# Minibinder design against ribosomal protein bS6

The target is small ribosomal subunit protein bS6 from Buchnera aphidicola subsp. Baizongia pistaciae.

Target sequence: MRHYEIILLIHPDCSEKLPIMIEKFKKLVIGYKGRIHRLEDWGRRQLAYSINKLHKAHYFLMNIEVPSNCIQDLSNTFRYDDLVIRNIIMHVKKSVTEISPMLKSKEDKLDKKDRVVVS

Starting binder: SELREKLIEELKKRGYKIKAIGDKFEVDDNYTVEGVYEKDGRLQVILSRKDVEAFIGGDTIEELVNMTVFVIEEILPPN

Predicted structure:
Amino acid sequence: MRHYEIILLIHPDCSEKLPIMIEKFKKLVIGYKGRIHRLEDWGRRQLAYSINKLHKAHYFLMNIEVPSNCIQDLSNTFRYDDLVIRNIIMHVKKSVTEISPMLKSKEDKLDKKDRVVVS
Amino acid sequence: SELREKLIEELKKRGYKIKAIGDKFEVDDNYTVEGVYEKDGRLQVILSRKDVEAFIGGDTIEELVNMTVFVIEEILPPN
């Protein structure tokens, strides 16, 4: 069992499908007897560069504890899901208890500089 | 490798300080690019800081650069 933090960039026009997608990913984690420590909906954010002609994405964070074979299955699931534009998988050697940097972004969120996400 | 050198070049253009350490390189004395890989048209960067490794994927070197910058600036900012 290892700790991972995953950032998902999801198609911005598919917010109605987001709960269904997230439940699919949660069921996969639970199926490997994994644990879900944190789920954060970071909302739609502007991309610094366009991806597939998109200028925004819906950002979603998952903090999980799973075996490494689960992470490979998740990675494949993300790759083949048409609504997941990109993903970032971070192996974290200690439990993440800090507030995510994306929640303290300079854009339209409260400025909270006392914590960072360790990924 | 060609991918590694392209990533270094693009990060320098964006104002990052790069220091080569063998097959790896440091970014702003705070991050290490542990590797840059290509397999079956998929690109991946492994970026580390302290006890954290981020696996950053993309379809092009430009996307890898943008995602690496995103991780450095927004996900794992310097303390």
């Amino acid at each position: 069992m290892r700790h991972y933090e995953i950032i998902l960039l999801i198609h911005p026009d598919c917010s109605e499908k987001l709960p269904i997608m997230i439940e699919k990913f949660k069921k996969l984690v639970i199926g490997y007897k994994g644990r879900i420590h944190r789920l954060e909906d970071w909302g739609r954010r502007q991309l610094a560069y366009s991806i597939n002609k998109l200028h925004k994405a819906h950002y979603f964070l998952m903090n999980i504890e799973v075996p490494s074979n689960c992470i490979q299955d998740l990675s494949n699931t993300f790759r083949y899901d048409d609504l997941v534009i990109r993903n970032i998988i971070m192996h974290v050697k200690k439990s993440v208890t800090e507030i995510s940097p994306m929640l303290k972004s300079k854009e339209d969120k409260l400025d909270k500089k006392d914590r960072v996400v360790v990924s | 490798s060609e991918l590694r050198e392209k990533l270094i070049e693009e990060l320098k253009k964006r104002g990052y300080k790069i220091k080569a350490i063998g097959d790896k390189f440091e970014v702003d004395d705070n991050y290490t690019v542990e590797g840059v890989y290509e397999k079956d048209g998929r690109l991946q960067v492994i970026l580390s800081r302290k006890d954290v490794e981020a696996f950053i994927g993309g379809d092009t070197i430009e996307e890898l650069v943008n995602m690496t910058v995103f991780v450095i600036e927004e996900i794992l900012p310097p303390n």

All structures and changes in binding described here come from computation, not from measurement.

## Round 1: F55Y+E63D

The binder's F55, in strand 6, pairs backbone to backbone with target I89, while E63, in helix 2, forms a salt bridge with target R86. With both substitutions the modelled interface improves, and this design becomes the incumbent. Y55 keeps the pairing and also rests against I89, and the shorter D63 still reaches R86. The binder shifts, perhaps into a closer fit, but either substitution could be responsible.

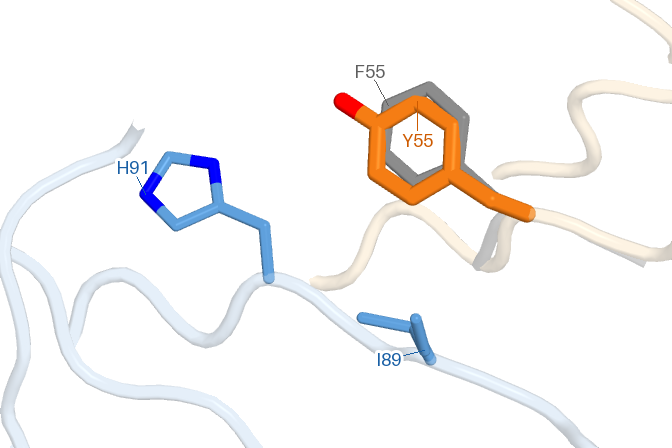
F55Y beside target I89 and H91, with the old side chain in gray, the new one in orange and target residues in blue. These views use one predicted model apiece and draw its polar contacts as dashes; the discussion ignores those that don't recur across predictions.

## Round 2: G57S+N66E+E74F

G57, in strand 6, grazes target R86 and N87. In helix 2, N66 lies against target Y49 and E74 forms a salt bridge with target K106. The modelled interface deteriorates, so the incumbent stays. S57 has no lasting contact, E66 still meets Y49, and F74 settles on target A48. Trading a charge pair for an aromatic contact may be costly, though the other substitutions could matter as much.

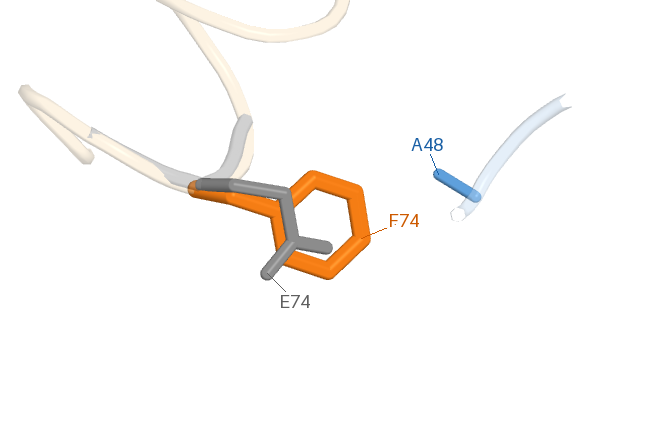
E74F near target A48, with the old binder superimposed on the new pose.

## Round 3: R49V+D59T+E74D

R49, in strand 5, has no persistent partner, loop residue D59 brushes target R86, and E74 pairs with target K106. This set is dropped because the modelled interface deteriorates. V49 stays out of contact, T59 hydrogen-bonds to R86, and D74 only skims target M102 and S105. The K106 salt bridge is again missing, a possible cause that this round does not isolate.

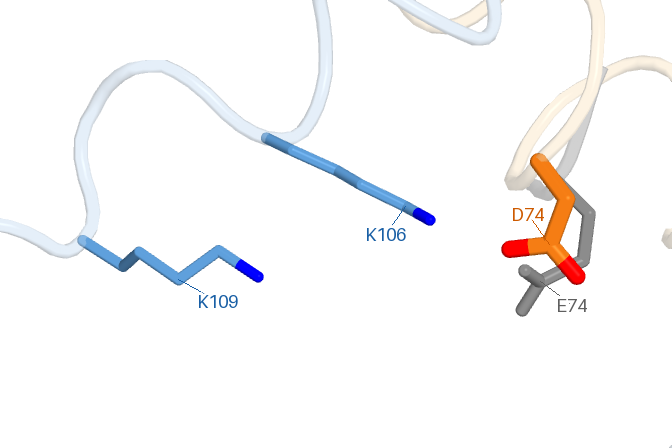
E74D with target K106 and K109.

## Round 4: G57P

Proline replaces the strand 6 glycine that lightly touches target R86 and N87. The modelled interface improves, and G57P is carried forward. P57 merely grazes N87, and binder V52 leaves target M90, so the contacts do not explain the gain. Proline restricts the backbone and may hold the strand in a more suitable shape.

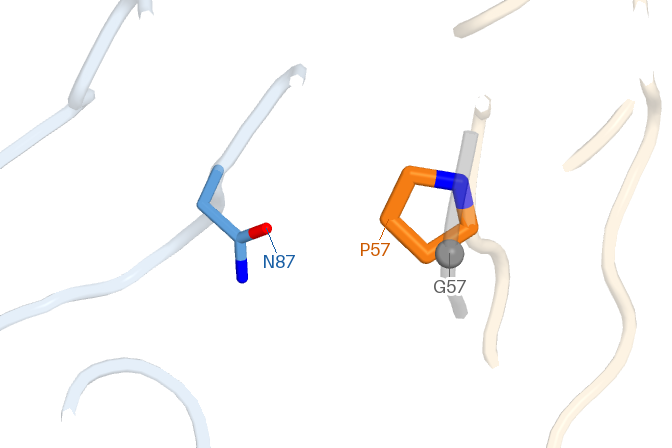
G57P next to target N87.

## Round 5: R42M

R42, in strand 5, sits close to another positive charge, target R79. Methionine leaves the modelled interface about the same and is not adopted. M42 lies against R79 without the repulsion, but binder D40 loses its backbone hydrogen bond to that residue as the pose moves. Gains and losses may cancel.

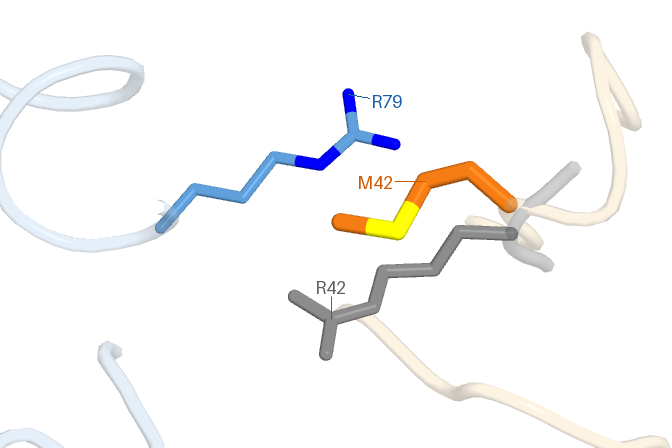
R42M beside target R79.

## Round 6: E34T

E34 lies in strand 3 and makes no lasting contact with the target. The modelled interface is essentially unchanged, and the incumbent stands. T34 finds no partner either, which probably explains why removing the charge matters so little.

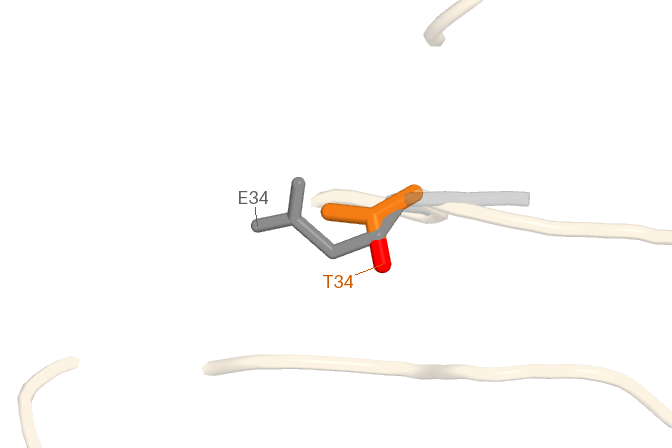
E34T, with no target residue near enough to draw.

## Round 7: K50G

Loop residue K50 only brushes target K93. With glycine there, the modelled interface holds level, so the incumbent keeps its lysine. G50 has the same faint contact, suggesting that the side chain contributes little.

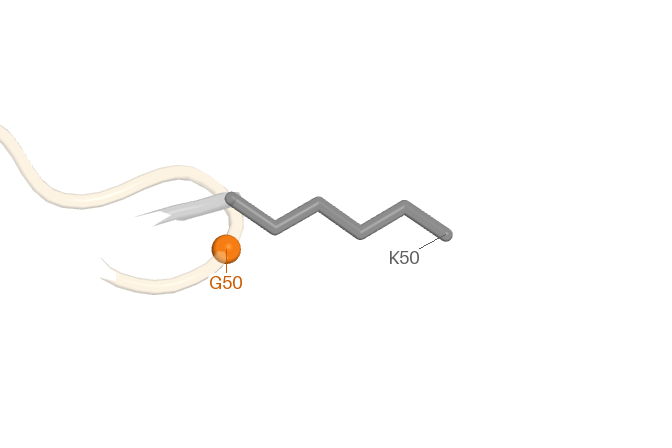
K50G, with no target residue within drawing range.

## Round 8: N30V+R42M+F70W

N30, in strand 3, has no regular partner, R42 is near target R79, and F70, in helix 2, rests on target Y59 and I88. The modelled interface neither improves nor deteriorates, and the set is left behind. V30 stays out of contact, M42 leans on R79, and W70 meets the same residues as phenylalanine did. In this combination the larger ring seems to add little, although the substitutions could mask one another.

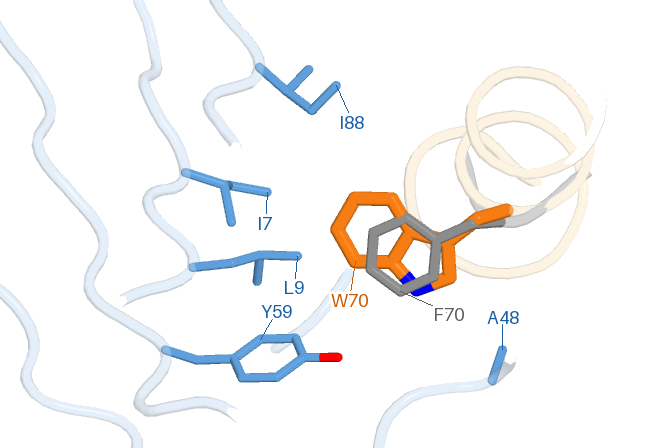
F70W among target I7, L9, A48, Y59 and I88.

## Round 9: Y55F

Y55, whose backbone pairs with target I89, returns to phenylalanine. There is no appreciable change in the modelled interface, and the incumbent retains Y55. F55 preserves the pairing and also sits against I89, so the hydroxyl appears dispensable.

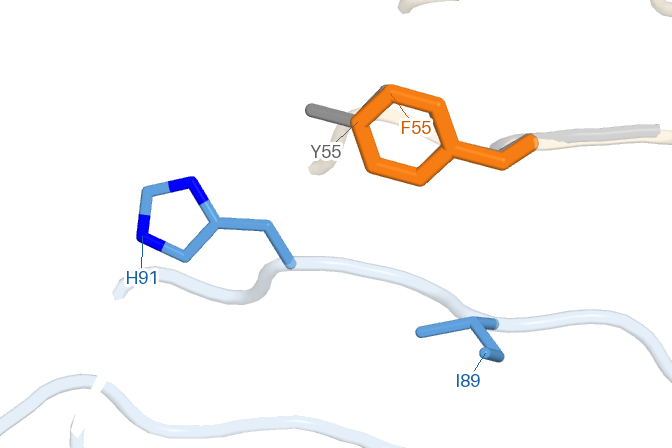
Y55F beside target I89 and H91.

## Round 10: P77I

P77, in the loop at the binder's C-terminus, has no stable contact with the target. The modelled interface comes out much as before, so proline stays. I77 reaches target V116, while the salt bridge between binder D59 and target R86 disappears. The added hydrophobic contact may be too peripheral to outweigh losses elsewhere.

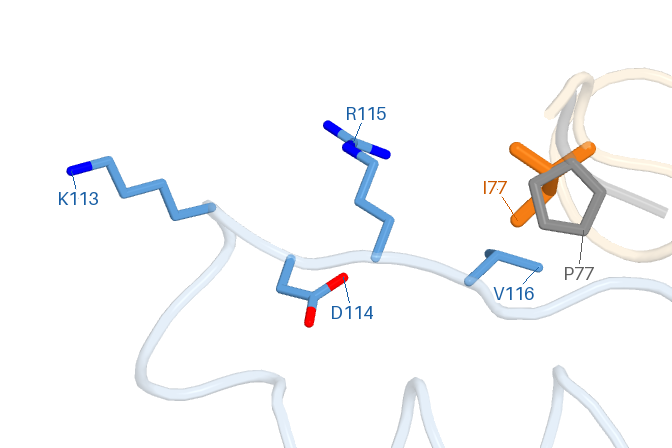
P77I with target K113, D114, R115 and V116.

## Round 11: D59E

In the incumbent, loop residue D59 forms a salt bridge with target R86. Lengthening the acid makes little difference to the modelled interface, and it is not kept. E59 maintains the bridge and also lies along R86. Either acid apparently serves.

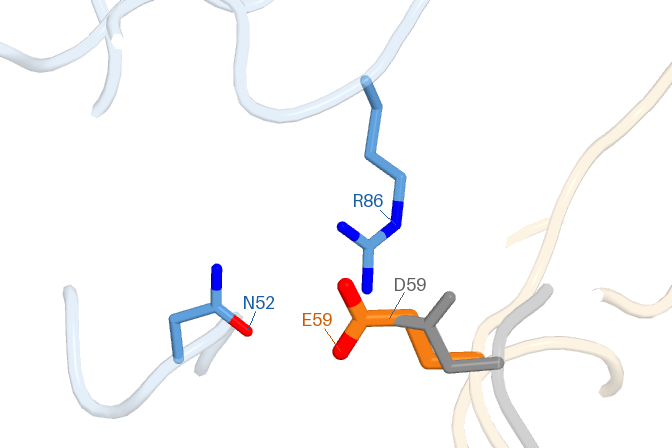
D59E near target N52 and R86.

## Round 12: E34T+E74D+P78A

None of E34 in strand 3, E74 in helix 2 or P78 in the terminal loop consistently touches the target in the incumbent's pose. The modelled interface stays level, and the incumbent remains. T34 and A78 have no partners, while D74 forms a salt bridge with target K106. That bridge brings no net gain here, perhaps because backbone hydrogen bonds are lost elsewhere.

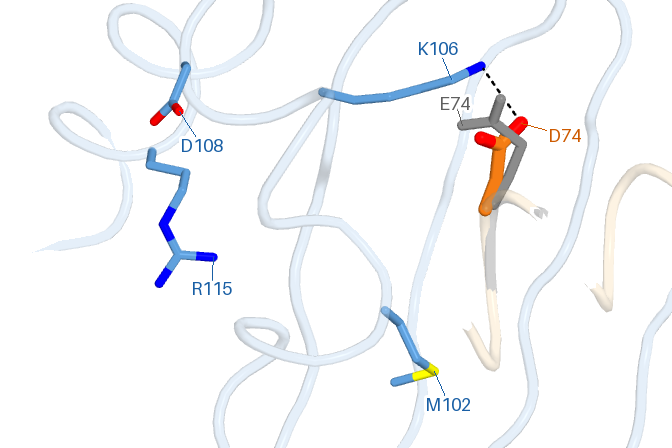
E74D with target M102, K106, D108 and R115.

## Round 13: E5D+V45A+F70W

E5, in helix 1, and V45, in strand 5, lack lasting target contacts, whereas F70 rests on target Y59 and I88. The modelled interface improves, and all three substitutions pass into the incumbent.

W70 now lies against target L9, R86 and I88. Binder V52 gains target M90 and binder A54 gains I88, although D59 and D63 lose their salt bridges to R86. Better hydrophobic packing is a plausible reason, but the set containing F70W in round 8 was neutral. D5 and A45 have no target partners, yet the smaller A45 might let the binder settle differently. No single substitution can be credited.

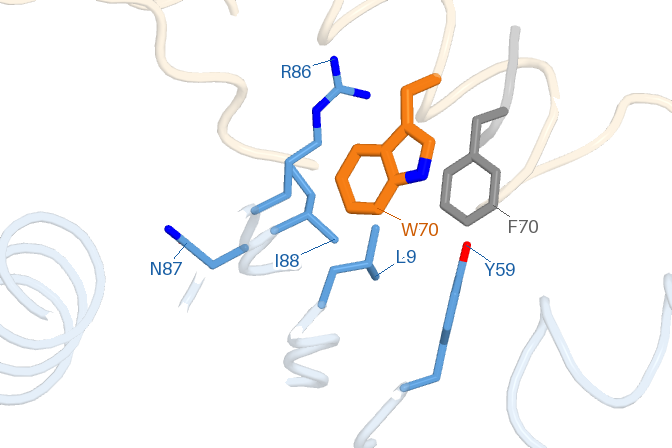
F70W among target L9, Y59, R86, N87 and I88.

## Round 14: R42M

R42 now lies against target R79 despite their like charges. On substitution the modelled interface deteriorates, so arginine stays. M42 still touches R79, but the binder moves: A54 and V71 leave target I88, and W70 leaves target R86. Since R42M was neutral in round 5, its cost probably comes from disturbing this incumbent's particular packing.

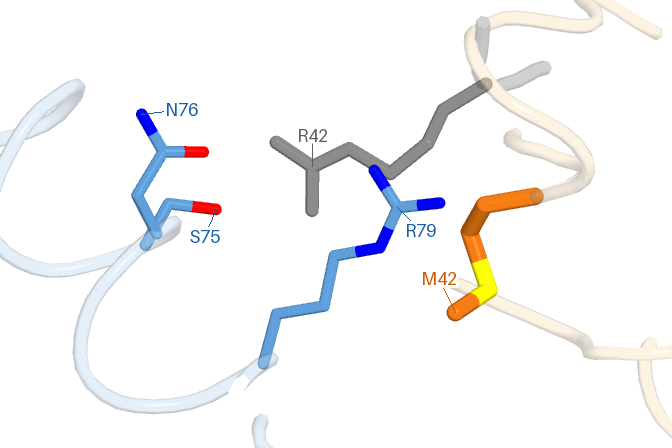
R42M near target S75, N76 and R79.

## Round 15: Y55W+I75V

Y55 pairs with the backbone of target I89 and lies against both I89 and H91. I75, in helix 2, covers target I7, I88 and M90. The modelled interface deteriorates, and both substitutions are discarded. W55 keeps I89 and extends to target Y4 and I71 but loses H91, while V75 exchanges I88 for target M102. Binder A54 also leaves I88. The bulkier ring, the shorter aliphatic side chain or both may loosen the central fit.

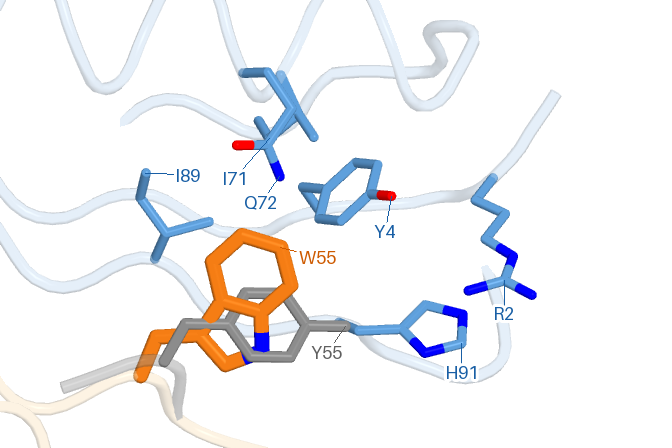
Y55W with target R2, Y4, I71, Q72, I89 and H91.

## Round 16: D29G

D29 sits in a binder loop with no regular target contact. The modelled interface is about as good with glycine, and the incumbent is retained. G29 also has no partner and the pose holds, as might be expected outside the interface.

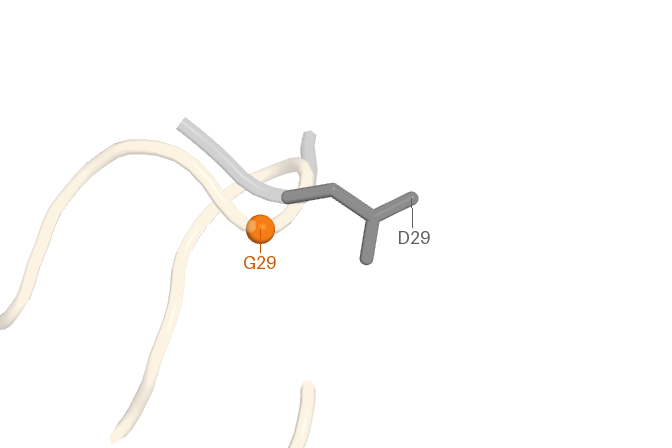
D29G, with no target residue close enough to show.

## Round 17: E53S

E53, in strand 6, shares a backbone hydrogen bond with target H91. The modelled interface deteriorates sharply, and glutamate stays. S53 keeps that bond, so the local contact does not explain the size of the loss. The pose shifts, however, and binder A54, Y55 and W70 lose their packing against target I88, I89 and R86, respectively. Glutamate's length or charge may help position the strand.

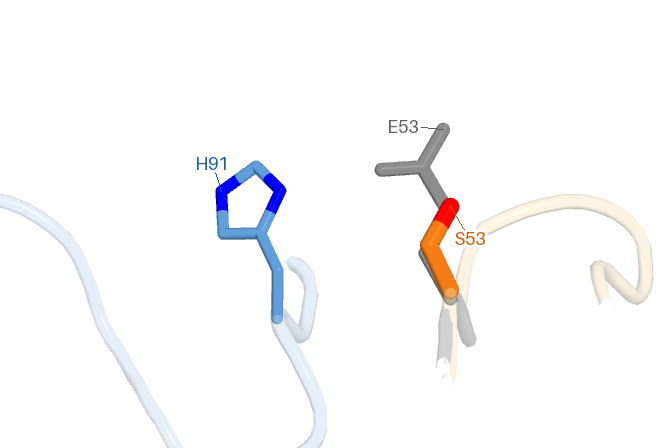
E53S beside target H91.

## Round 18: Y55F

Y55, paired with target I89 and resting on I89 and H91, again loses its hydroxyl. The modelled interface improves slightly, making this design the incumbent. F55 keeps the same contacts, while binder V52 gains target V92 and binder D51 loses its backbone bond to target K93. Together with round 9, this suggests that the ring does the work; the contacts offer no clear reason for the small gain.

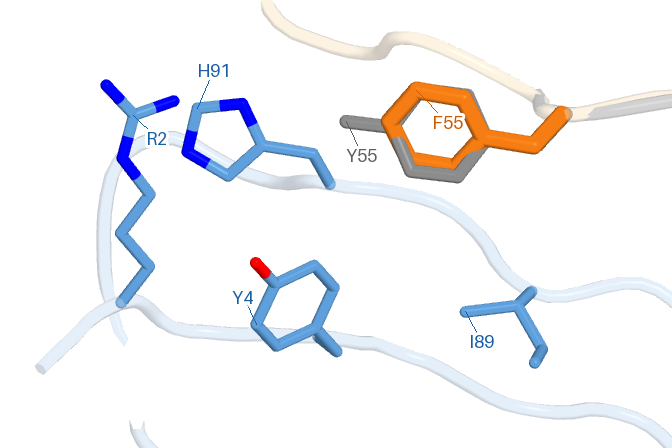
Y55F with target R2, Y4, I89 and H91.

## The best design

The round 18 design is the best overall, differing from the start by E5D+V45A+G57P+E63D+F70W. Its modelled interface is greatly improved over the starting one and is predicted with confidence.

Final binder: SELRDKLIEELKKRGYKIKAIGDKFEVDDNYTVEGVYEKDGRLQAILSRKDVEAFIPGDTIEDLVNMTVWVIEEILPPN

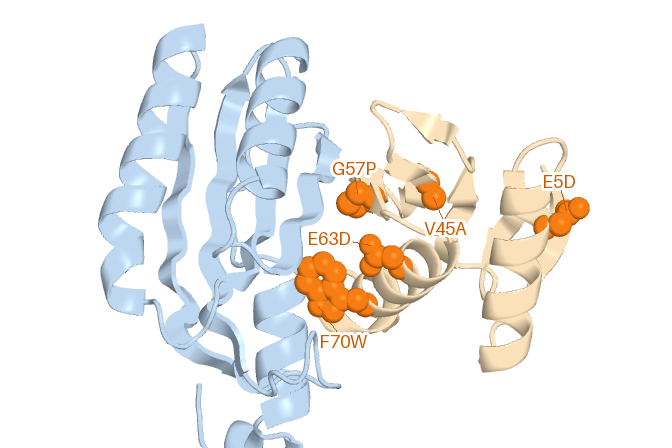
The final complex, with the target in pale blue, the binder in pale orange and side chains that differ from the start as orange spheres.

## What this target wants from a binder

The predictions favor a strand that pairs with the target's backbone at I89 and H91. On the binder, that means glutamate rather than serine at 53 and phenylalanine or tyrosine at 55, with V52 and A54 covering target I88, M90 and V92. Proline is preferred to glycine at 57, possibly for its rigidity.

Alongside the strand, the models favor hydrophobic side chains over target I7, L9, I88 and M90, supplied by binder W70, V71, I75 and L76. The gain with W70 appears only together with E5D+V45A. At the edges, binder D51 pairs with target K93, and R42 is best retained beside target R79 despite the like charges. Salt bridges to target R86 and K106 appear optional, since the best design has neither.

The predictions argue most strongly against E53S, and also against R42M in the later pose and the combinations Y55W+I75V, G57S+N66E+E74F and R49V+D59T+E74D. Single substitutions at binder positions 29, 34, 50 and 77 offer little. Packing around target I88 seems especially worth protecting, as it erodes in each of the later losses.